Q: What surface does this binder cover? The target is a DinB-like domain-containing protein from Bacteroidota, and the design is a 67-residue minibinder.

Target: MKTALNQQLQTLNDSLDALFADLAQHSSAVLNSPPAPDSWSPMQVLHHLLLSEKYSRLYCEKKLSHQPELTQAGVGTWFRTKLVRWYLLSPLKFKAPPGISGEALPASDELPNVIAQYHAERENFQAFLNELPDEYLDKEVYKHPFGGRLTIGGMMTFFTAHFENHRRQIYRALR

Starting binder: SKLDFLYKFFGIDPNQPIEELAEEMYDKTEKELGDEPKEAIKKYGLKSEEEFRDIIIEELVKQLNAQ

Folding the sequences together gives this model.
């Protein structure tokens, strides 16, 4: 079971580092320029992604801190994970992604700084997975605003789809 | 609504009773899922594809009523 979670995390890390390599080809001014007045710059999108993953980890750590009795995941849980993925990857829904409104994002930043912060968060997330008791792998630990209660694996599927959706947004902003 | 993207993606007429809407959504999304439902049936110990379908349709009805 944890082998699959570690593979999901490795895929997420590889995708992130590939994005960082591409972004290193752009100036700081370009990375910090919104493509339109009501849009996020590439740097702001990176910070949104980072904060989304960090706060999701912190939510799960708090949820598990008292060894709660949690609902066993079922096929409904599995299906709601599919709905979250489809929503985020749908080409027909180019509205603001969930959780963008109301976040306090740095107005600007330098690429080495966000790289260091994101790598530190991924180390924190790996430690969270290493410490996660096996009994919680099939429990509804995470709460997603659209998808409701999900497993940790479902949360990581959300991370993957969320990252891809915003990766596309970054590349559009850079054109 | 949360499920509006499905109406557009699959060309579903939203002006239907909720149960019929959920059934059409299931039929369209099932085609997109390929063989994944068979693996989910095995993983969650369901007795049949009919039981799987009933559970997903109930979930869709629940999501539609939360709109």
């Amino acid at each position: 079971m944890k082998t699959a979670l570690n593979q999901q995390l490795q895929t997420l890390n590889d995708s992130l580092d590939a994005l960082f390599a591409d972004l290193a080809q752009h100036s700081s001014a370009v990375l910090n320029s919104p493509p339109a007045p009501d849009s996020w710059s590439p740097m702001q999108v990176l910070h949104h992604l980072l904060l989304s993953e960090k706060y999701s980890r912190l939510y799960c750590e708090k949820k598990l801190s008292h060894q709660p009795e949690l609902t066993q995941a079922g096929v409904g849980t599995w299906f709601r994970t599919k709905l979250v993925r489809w929503y985020l990857l749908s080409p027909l829904k180019f509205k603001a992604p969930p959780g963008i409104s109301g976040e306090a994002l740095p107005a600007s930043d330098e690429l080495p700084n966000v790289i260091a912060q994101y790598h530190a968060e991924r180390e924190n997330f790996q430690a969270f997975l290493n410490e996660l008791p096996d009994e919680y792998l099939d429990k509804e630990v995470y709460k997603h605003p659209f998808g409701g209660r999900l497993t940790i694996g479902g949360m990581m599927t959300f991370f993957t789809a969320h990252f891809e959706n915003h990766r596309r947004q970054i590349y559009r902003a850079l054109r | 609504s949360k499920l509006d993207f499905l109406y557009k993606f699959f060309g579903i007429d939203p002006n239907q009773p909720i149960e019929e809407l959920a059934e059409e959504m299931y039929d369209k999304t099932e085609k997109e899922l390929g063989d994944e439902p068979k693996e989910a049936i095995k993983k969650y110990g369901l007795k049949s594809e009919e039981e799987f379908r009933d559970i997903i349709i109930e979930e869709l009805v629940k999501q539609l009523n939360a709109q």

A: A largely hydrophobic helical stretch bearing Val75, Trp78, Phe79, Trp86 and Tyr87, with charged Arg80 and Lys82 and a loop residue, Phe146. Residues numbered above 67 here are the target's; the rest are the binder's. All structures and outcomes are computed, not measured.

Q: Each mutant faces the incumbent, the best design so far. Is one with lysine in place of Phe9, methionine in place of Thr29 and phenylalanine in place of Ile56 the better binder?

A: No, predicted far worse. Lys9 hydrogen-bonds to the Tyr87 backbone and Met29 reaches Lys82 and Leu83, but position 56 loses Val75. The binder shifts, parting Phe5 from Trp86 and Leu33 from Trp78.

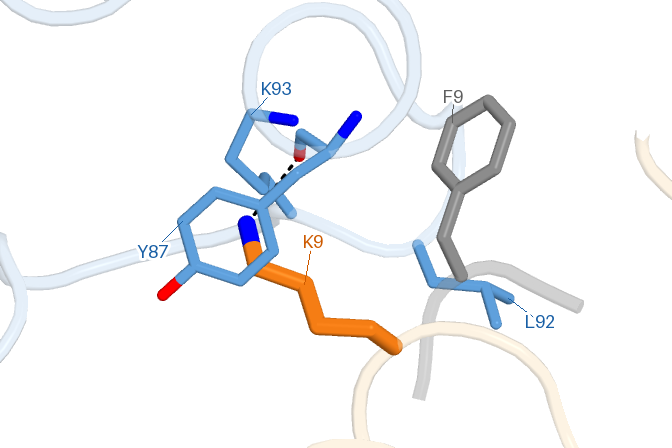
Lysine (orange) in place of Phe9 (gray, overlaid), near target Tyr87 and Leu92 (blue). Only one of the repeated predictions is pictured each time, with dashes for its possible hydrogen bonds; the description keeps to bonds found in a majority of the models.

Q: Do tyrosine in place of Phe5, serine in place of Ala40 and tryptophan in place of Phe52 make a stronger binder?

A: No, a far weaker one is predicted. The original residues touch Val75, Trp78, Trp86, Tyr87 and Phe146; the mutant cannot be placed reliably, so its contacts are unknown.

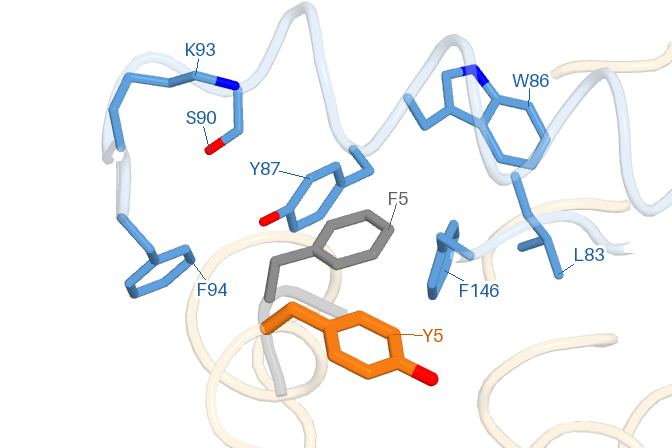
Tyrosine in place of Phe5, near target Trp86, Tyr87 and Phe146.

Q: Does phenylalanine in place of Ile56, alone, disrupt association?

A: Yes, severely, in the prediction. Ile56 rests against Val75 and Phe79, and the mutant has no convincing bound arrangement. The ring is probably too bulky there.

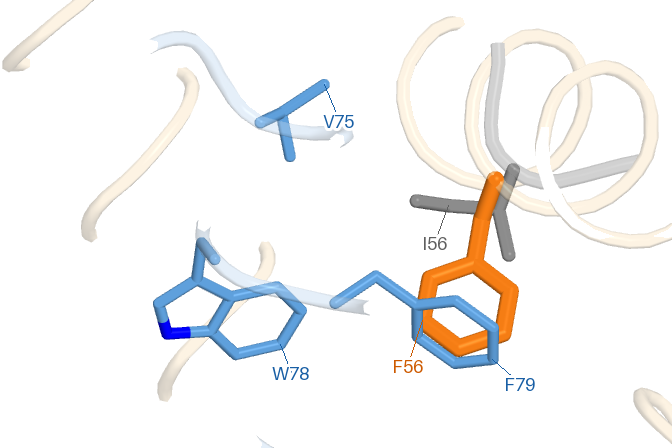
Phenylalanine in place of Ile56, overlaid on the earlier complex near target Val75 and Phe79.

Q: Does tyrosine in place of Phe5, alone, leave affinity intact?

A: Yes, predicted affinity is intact. The ring keeps its aromatic partners, adds Phe94 and hydrogen-bonds to the Tyr87 backbone, perhaps just repaying the cost of stripping water from its hydroxyl. A tie leaves the incumbent standing.

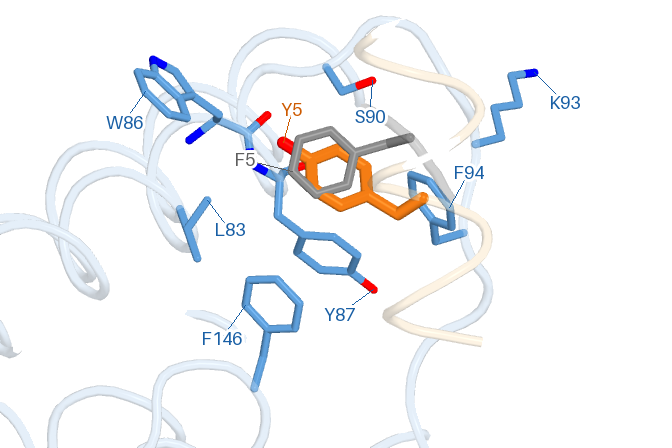
Tyrosine in place of Phe5, near target Tyr87, Phe94 and Phe146.

Q: Would isoleucine in place of Leu3, valine in place of Phe52 and threonine in place of Ile56 make a stronger or weaker candidate?

A: Far weaker, by prediction. Leu3 is marginal to the interface, but positions 52 and 56 both lose Val75 and the binder moves. The smaller side chains may leave that valine poorly covered.

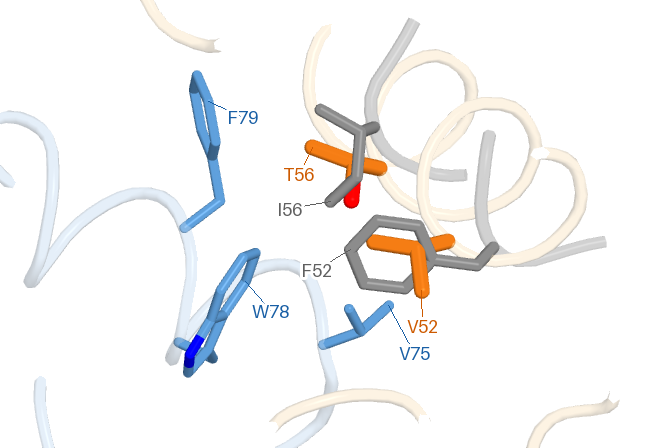
Valine in place of Phe52 and threonine in place of Ile56, near target Val75, Trp78 and Phe79.

Q: How does methionine in place of Glu32 fare?

A: It is predicted to fare better, and becomes the incumbent. Both residues lie against Trp86, but a flexible nonpolar chain plausibly suits the indole ring better than a carboxylate. Thr29 also picks up Phe79.

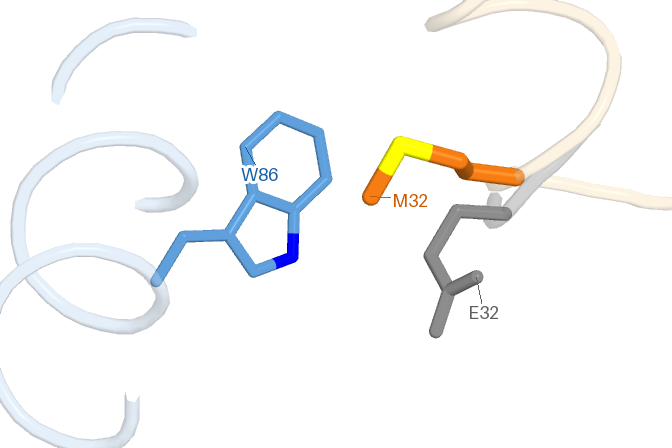
Methionine in place of Glu32, beside target Trp86.

Q: Is the mutant with tyrosine in place of Thr29 the better binder?

A: No, predicted worse. Position 29 still meets Phe79 and Trp86, but Leu33 loses Trp78, suggesting that the ring disturbs nearby packing.

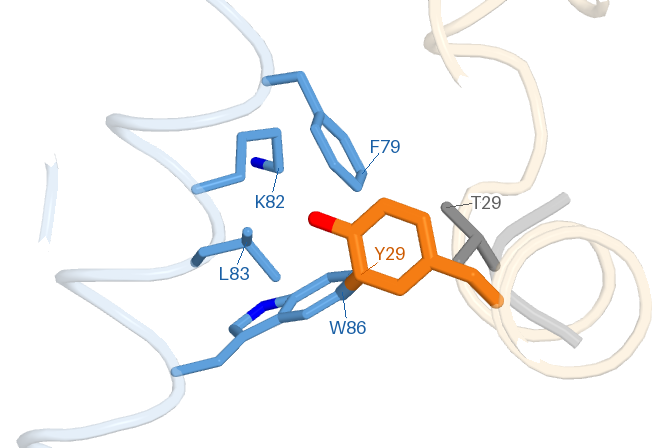
Tyrosine in place of Thr29, near target Phe79 and Trp86.

Q: Is binding stronger with methionine in place of Phe5, phenylalanine in place of Lys8 and leucine in place of Glu36?

A: No, it is computed to be far weaker, with no dependable complex. Lys8 only grazes Leu92, so losing Phe5's aromatic contacts or Glu36's salt bridge to Lys82 seems the likelier cause.

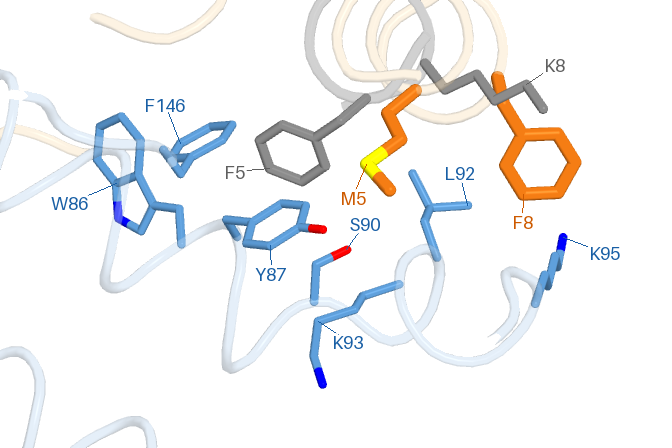
Methionine in place of Phe5 and phenylalanine in place of Lys8, overlaid on the earlier complex near target Tyr87 and Leu92.

Q: Do tyrosine in place of Leu6, alanine in place of Tyr44 and tyrosine in place of Phe52 disrupt association?

A: Yes, modelled association suffers. Tyr6 settles against Leu83, but position 44 gives up Gly74 and Val75, position 52 gives up Trp78, and Lys2 leaves Phe146. No single mutation can be blamed.

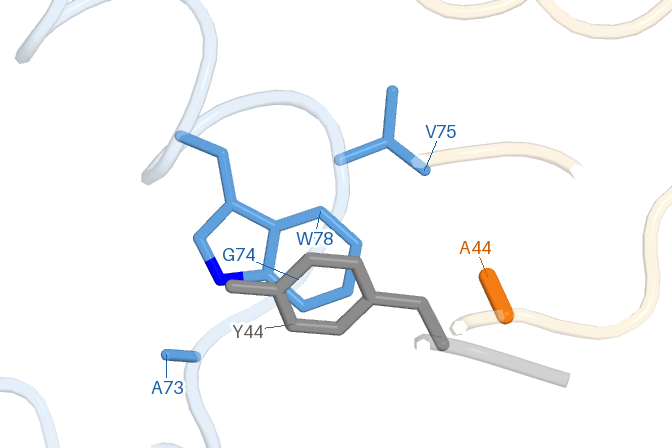
Alanine in place of Tyr44, near target Gly74, Val75 and Trp78.

Q: Does affinity survive tyrosine in place of Glu36?

A: No, predicted affinity drops sharply, and the mutant's placement is uncertain. Glu36 touches Trp78 and pairs with Lys82. Neither tyrosine nor the earlier leucine is charged, which suggests that the salt bridge matters.

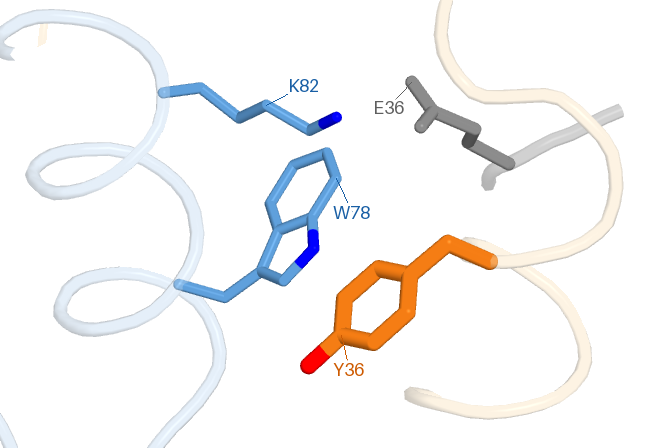
Tyrosine in place of Glu36, near target Trp78 and Lys82.

Q: Would methionine in place of Leu60 be stronger or weaker?

A: Neither; the predictions are comparable, so leucine stays. Either hydrophobic chain reaches Phe79, and Glu36 loses its Trp78 contact at no evident cost.

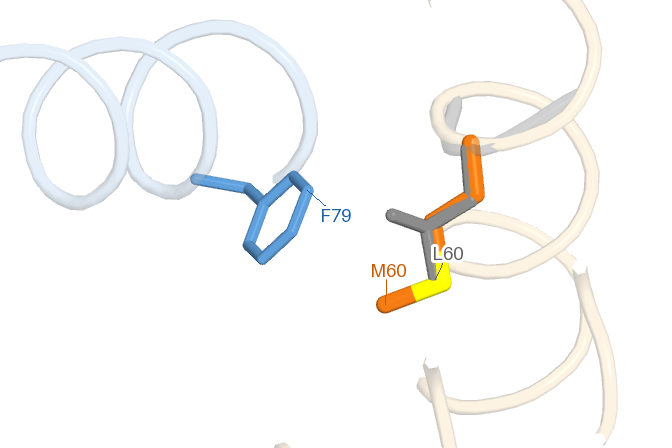
Methionine in place of Leu60, beside target Phe79.

Q: How do methionine in place of Tyr44, leucine in place of Ile56 and arginine in place of Glu59 fare?

A: Far worse in the prediction, which yields no trustworthy complex. Glu59 forms a salt bridge with Arg80, which arginine could repel, but two residues covering Val75 change too.

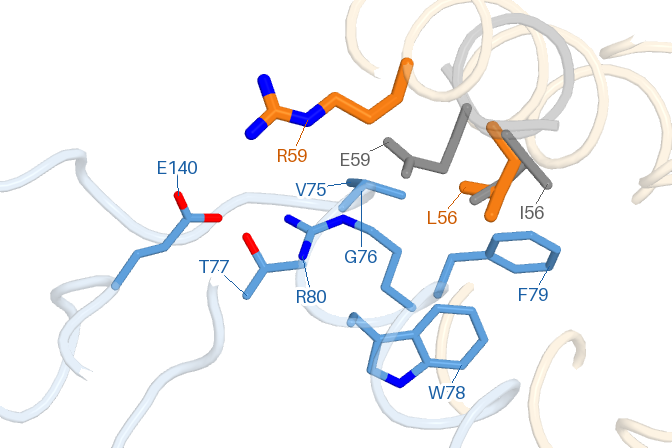
Arginine in place of Glu59 and leucine in place of Ile56, near target Val75, Phe79 and Arg80.

Q: Does alanine in place of Thr29 give the better binder?

A: Yes, predicted better, and it joins Met32 in the incumbent. The partners remain Phe79 and Trp86, so contacts alone don't explain it. Alanine favors helices and has no hydroxyl to bury; either might help.

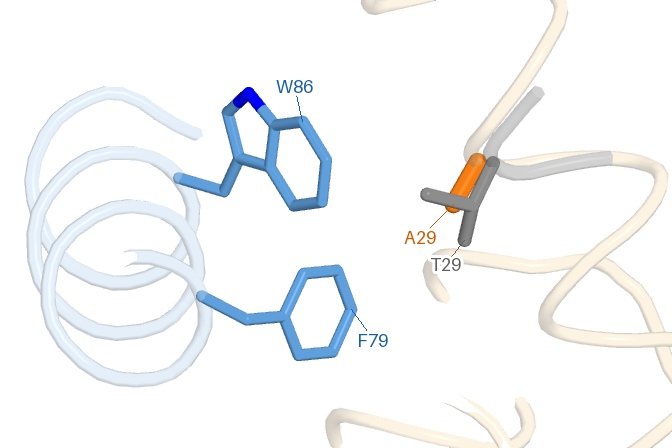
Alanine in place of Thr29, near target Phe79 and Trp86.

Q: Is binding stronger with aspartate in place of Ala29?

A: No, it is expected to be far weaker. Position 29 loses Phe79, Phe10 loses Leu83 and Leu33 loses Lys82. A charge probably sits badly among these aromatic rings.

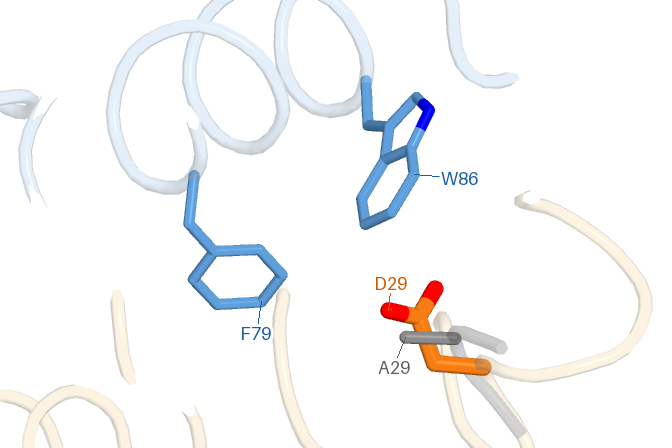
Aspartate in place of Ala29, near target Phe79 and Trp86.

Q: Do valine in place of Ile12, alanine in place of Pro37 and lysine in place of Ile55 disrupt association?

A: No, predicted association improves, and all three enter the incumbent. Positions 12 and 37 make no lasting target contact, and Lys55 keeps Val75, presumably through its hydrocarbon stem. Phe5 loses Trp86 and Glu36 loses Trp78, so contacts don't explain the gain. Removing proline might steady the third helix, but that mutation is not isolated.

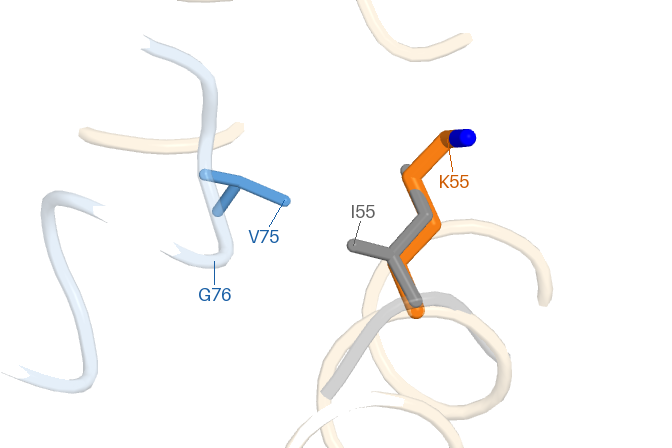
Lysine in place of Ile55, near target Val75 and Gly76.

Q: Is affinity intact with arginine in place of Ser1, valine in place of Phe52 and aspartate in place of Gln63?

A: No, computed affinity falls steeply. Position 1 is peripheral, but position 52 loses Trp78, and positions 59 and 63 stop packing against Arg80. Either loss could contribute.

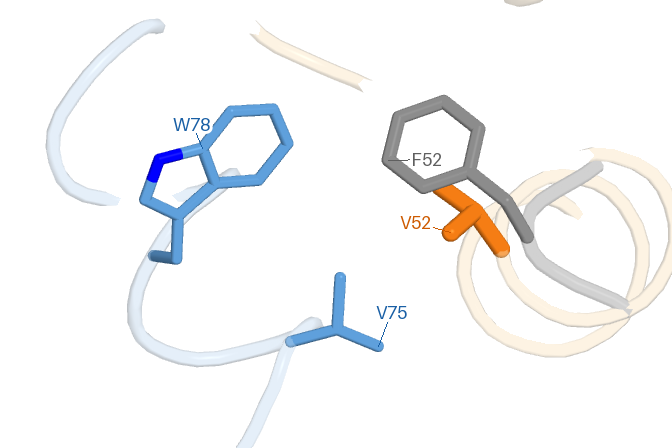
Valine in place of Phe52, near target Val75 and Trp78.

Q: Would phenylalanine in place of Tyr44 be stronger or weaker?

A: Neither; it is predicted equivalent, so tyrosine stays. Both rings cover Gly74, Val75 and Trp78, suggesting that the hydroxyl adds little.

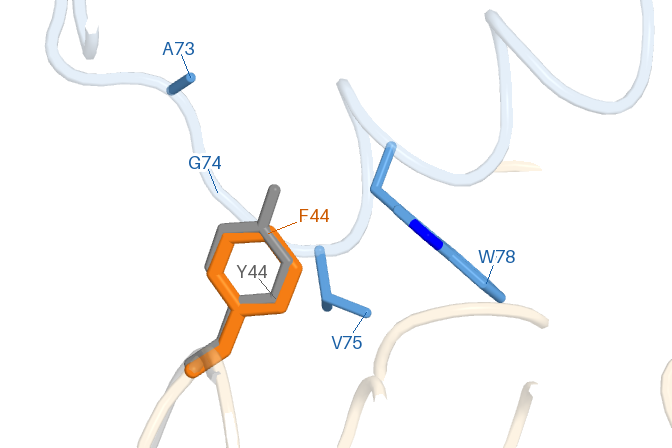
Phenylalanine in place of Tyr44, near target Gly74, Val75 and Trp78.

Q: Which design comes out best overall?

A: The one carrying Val12, Ala29, Met32, Ala37 and Lys55. It is predicted to bind far better than the start, with a confidently modelled interface.

Final binder: SKLDFLYKFFGVDPNQPIEELAEEMYDKAEKMLGDEAKEAIKKYGLKSEEEFRDKIIEELVKQLNAQ

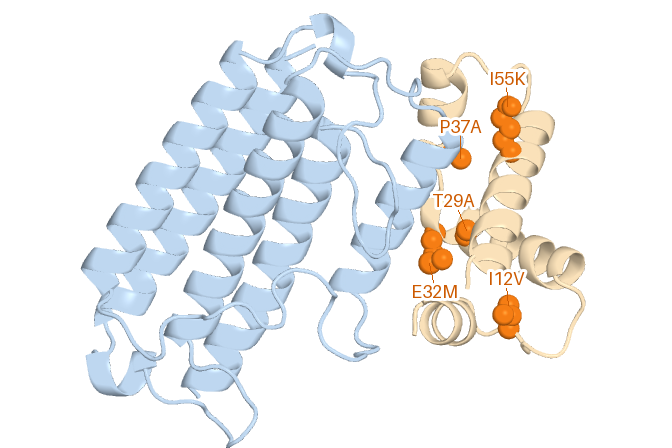
The final complex, with the target pale blue, the binder pale orange and the mutated side chains as orange spheres.

Q: What does this target want from a binder?

A: The predictions favor closely fitted nonpolar packing flanked by acids. Against target Trp86, that means small alanine at binder position 29 and methionine at 32. Around Val75, Trp78 and Phe79, they favor tyrosine or phenylalanine at 44, isoleucine at 56 and leucine or methionine at 60. Phe52 seems worth keeping, though it only changes alongside other mutations. Position 5 accepts phenylalanine or tyrosine near Tyr87 and Phe146. Glu36 and Glu59 pair with target Lys82 and Arg80, with firmer evidence for Glu36.

The predictions disfavor a large ring at 29 or 56, an acid at 29, losing those salt bridges and thinning the cover over Val75 and Trp78.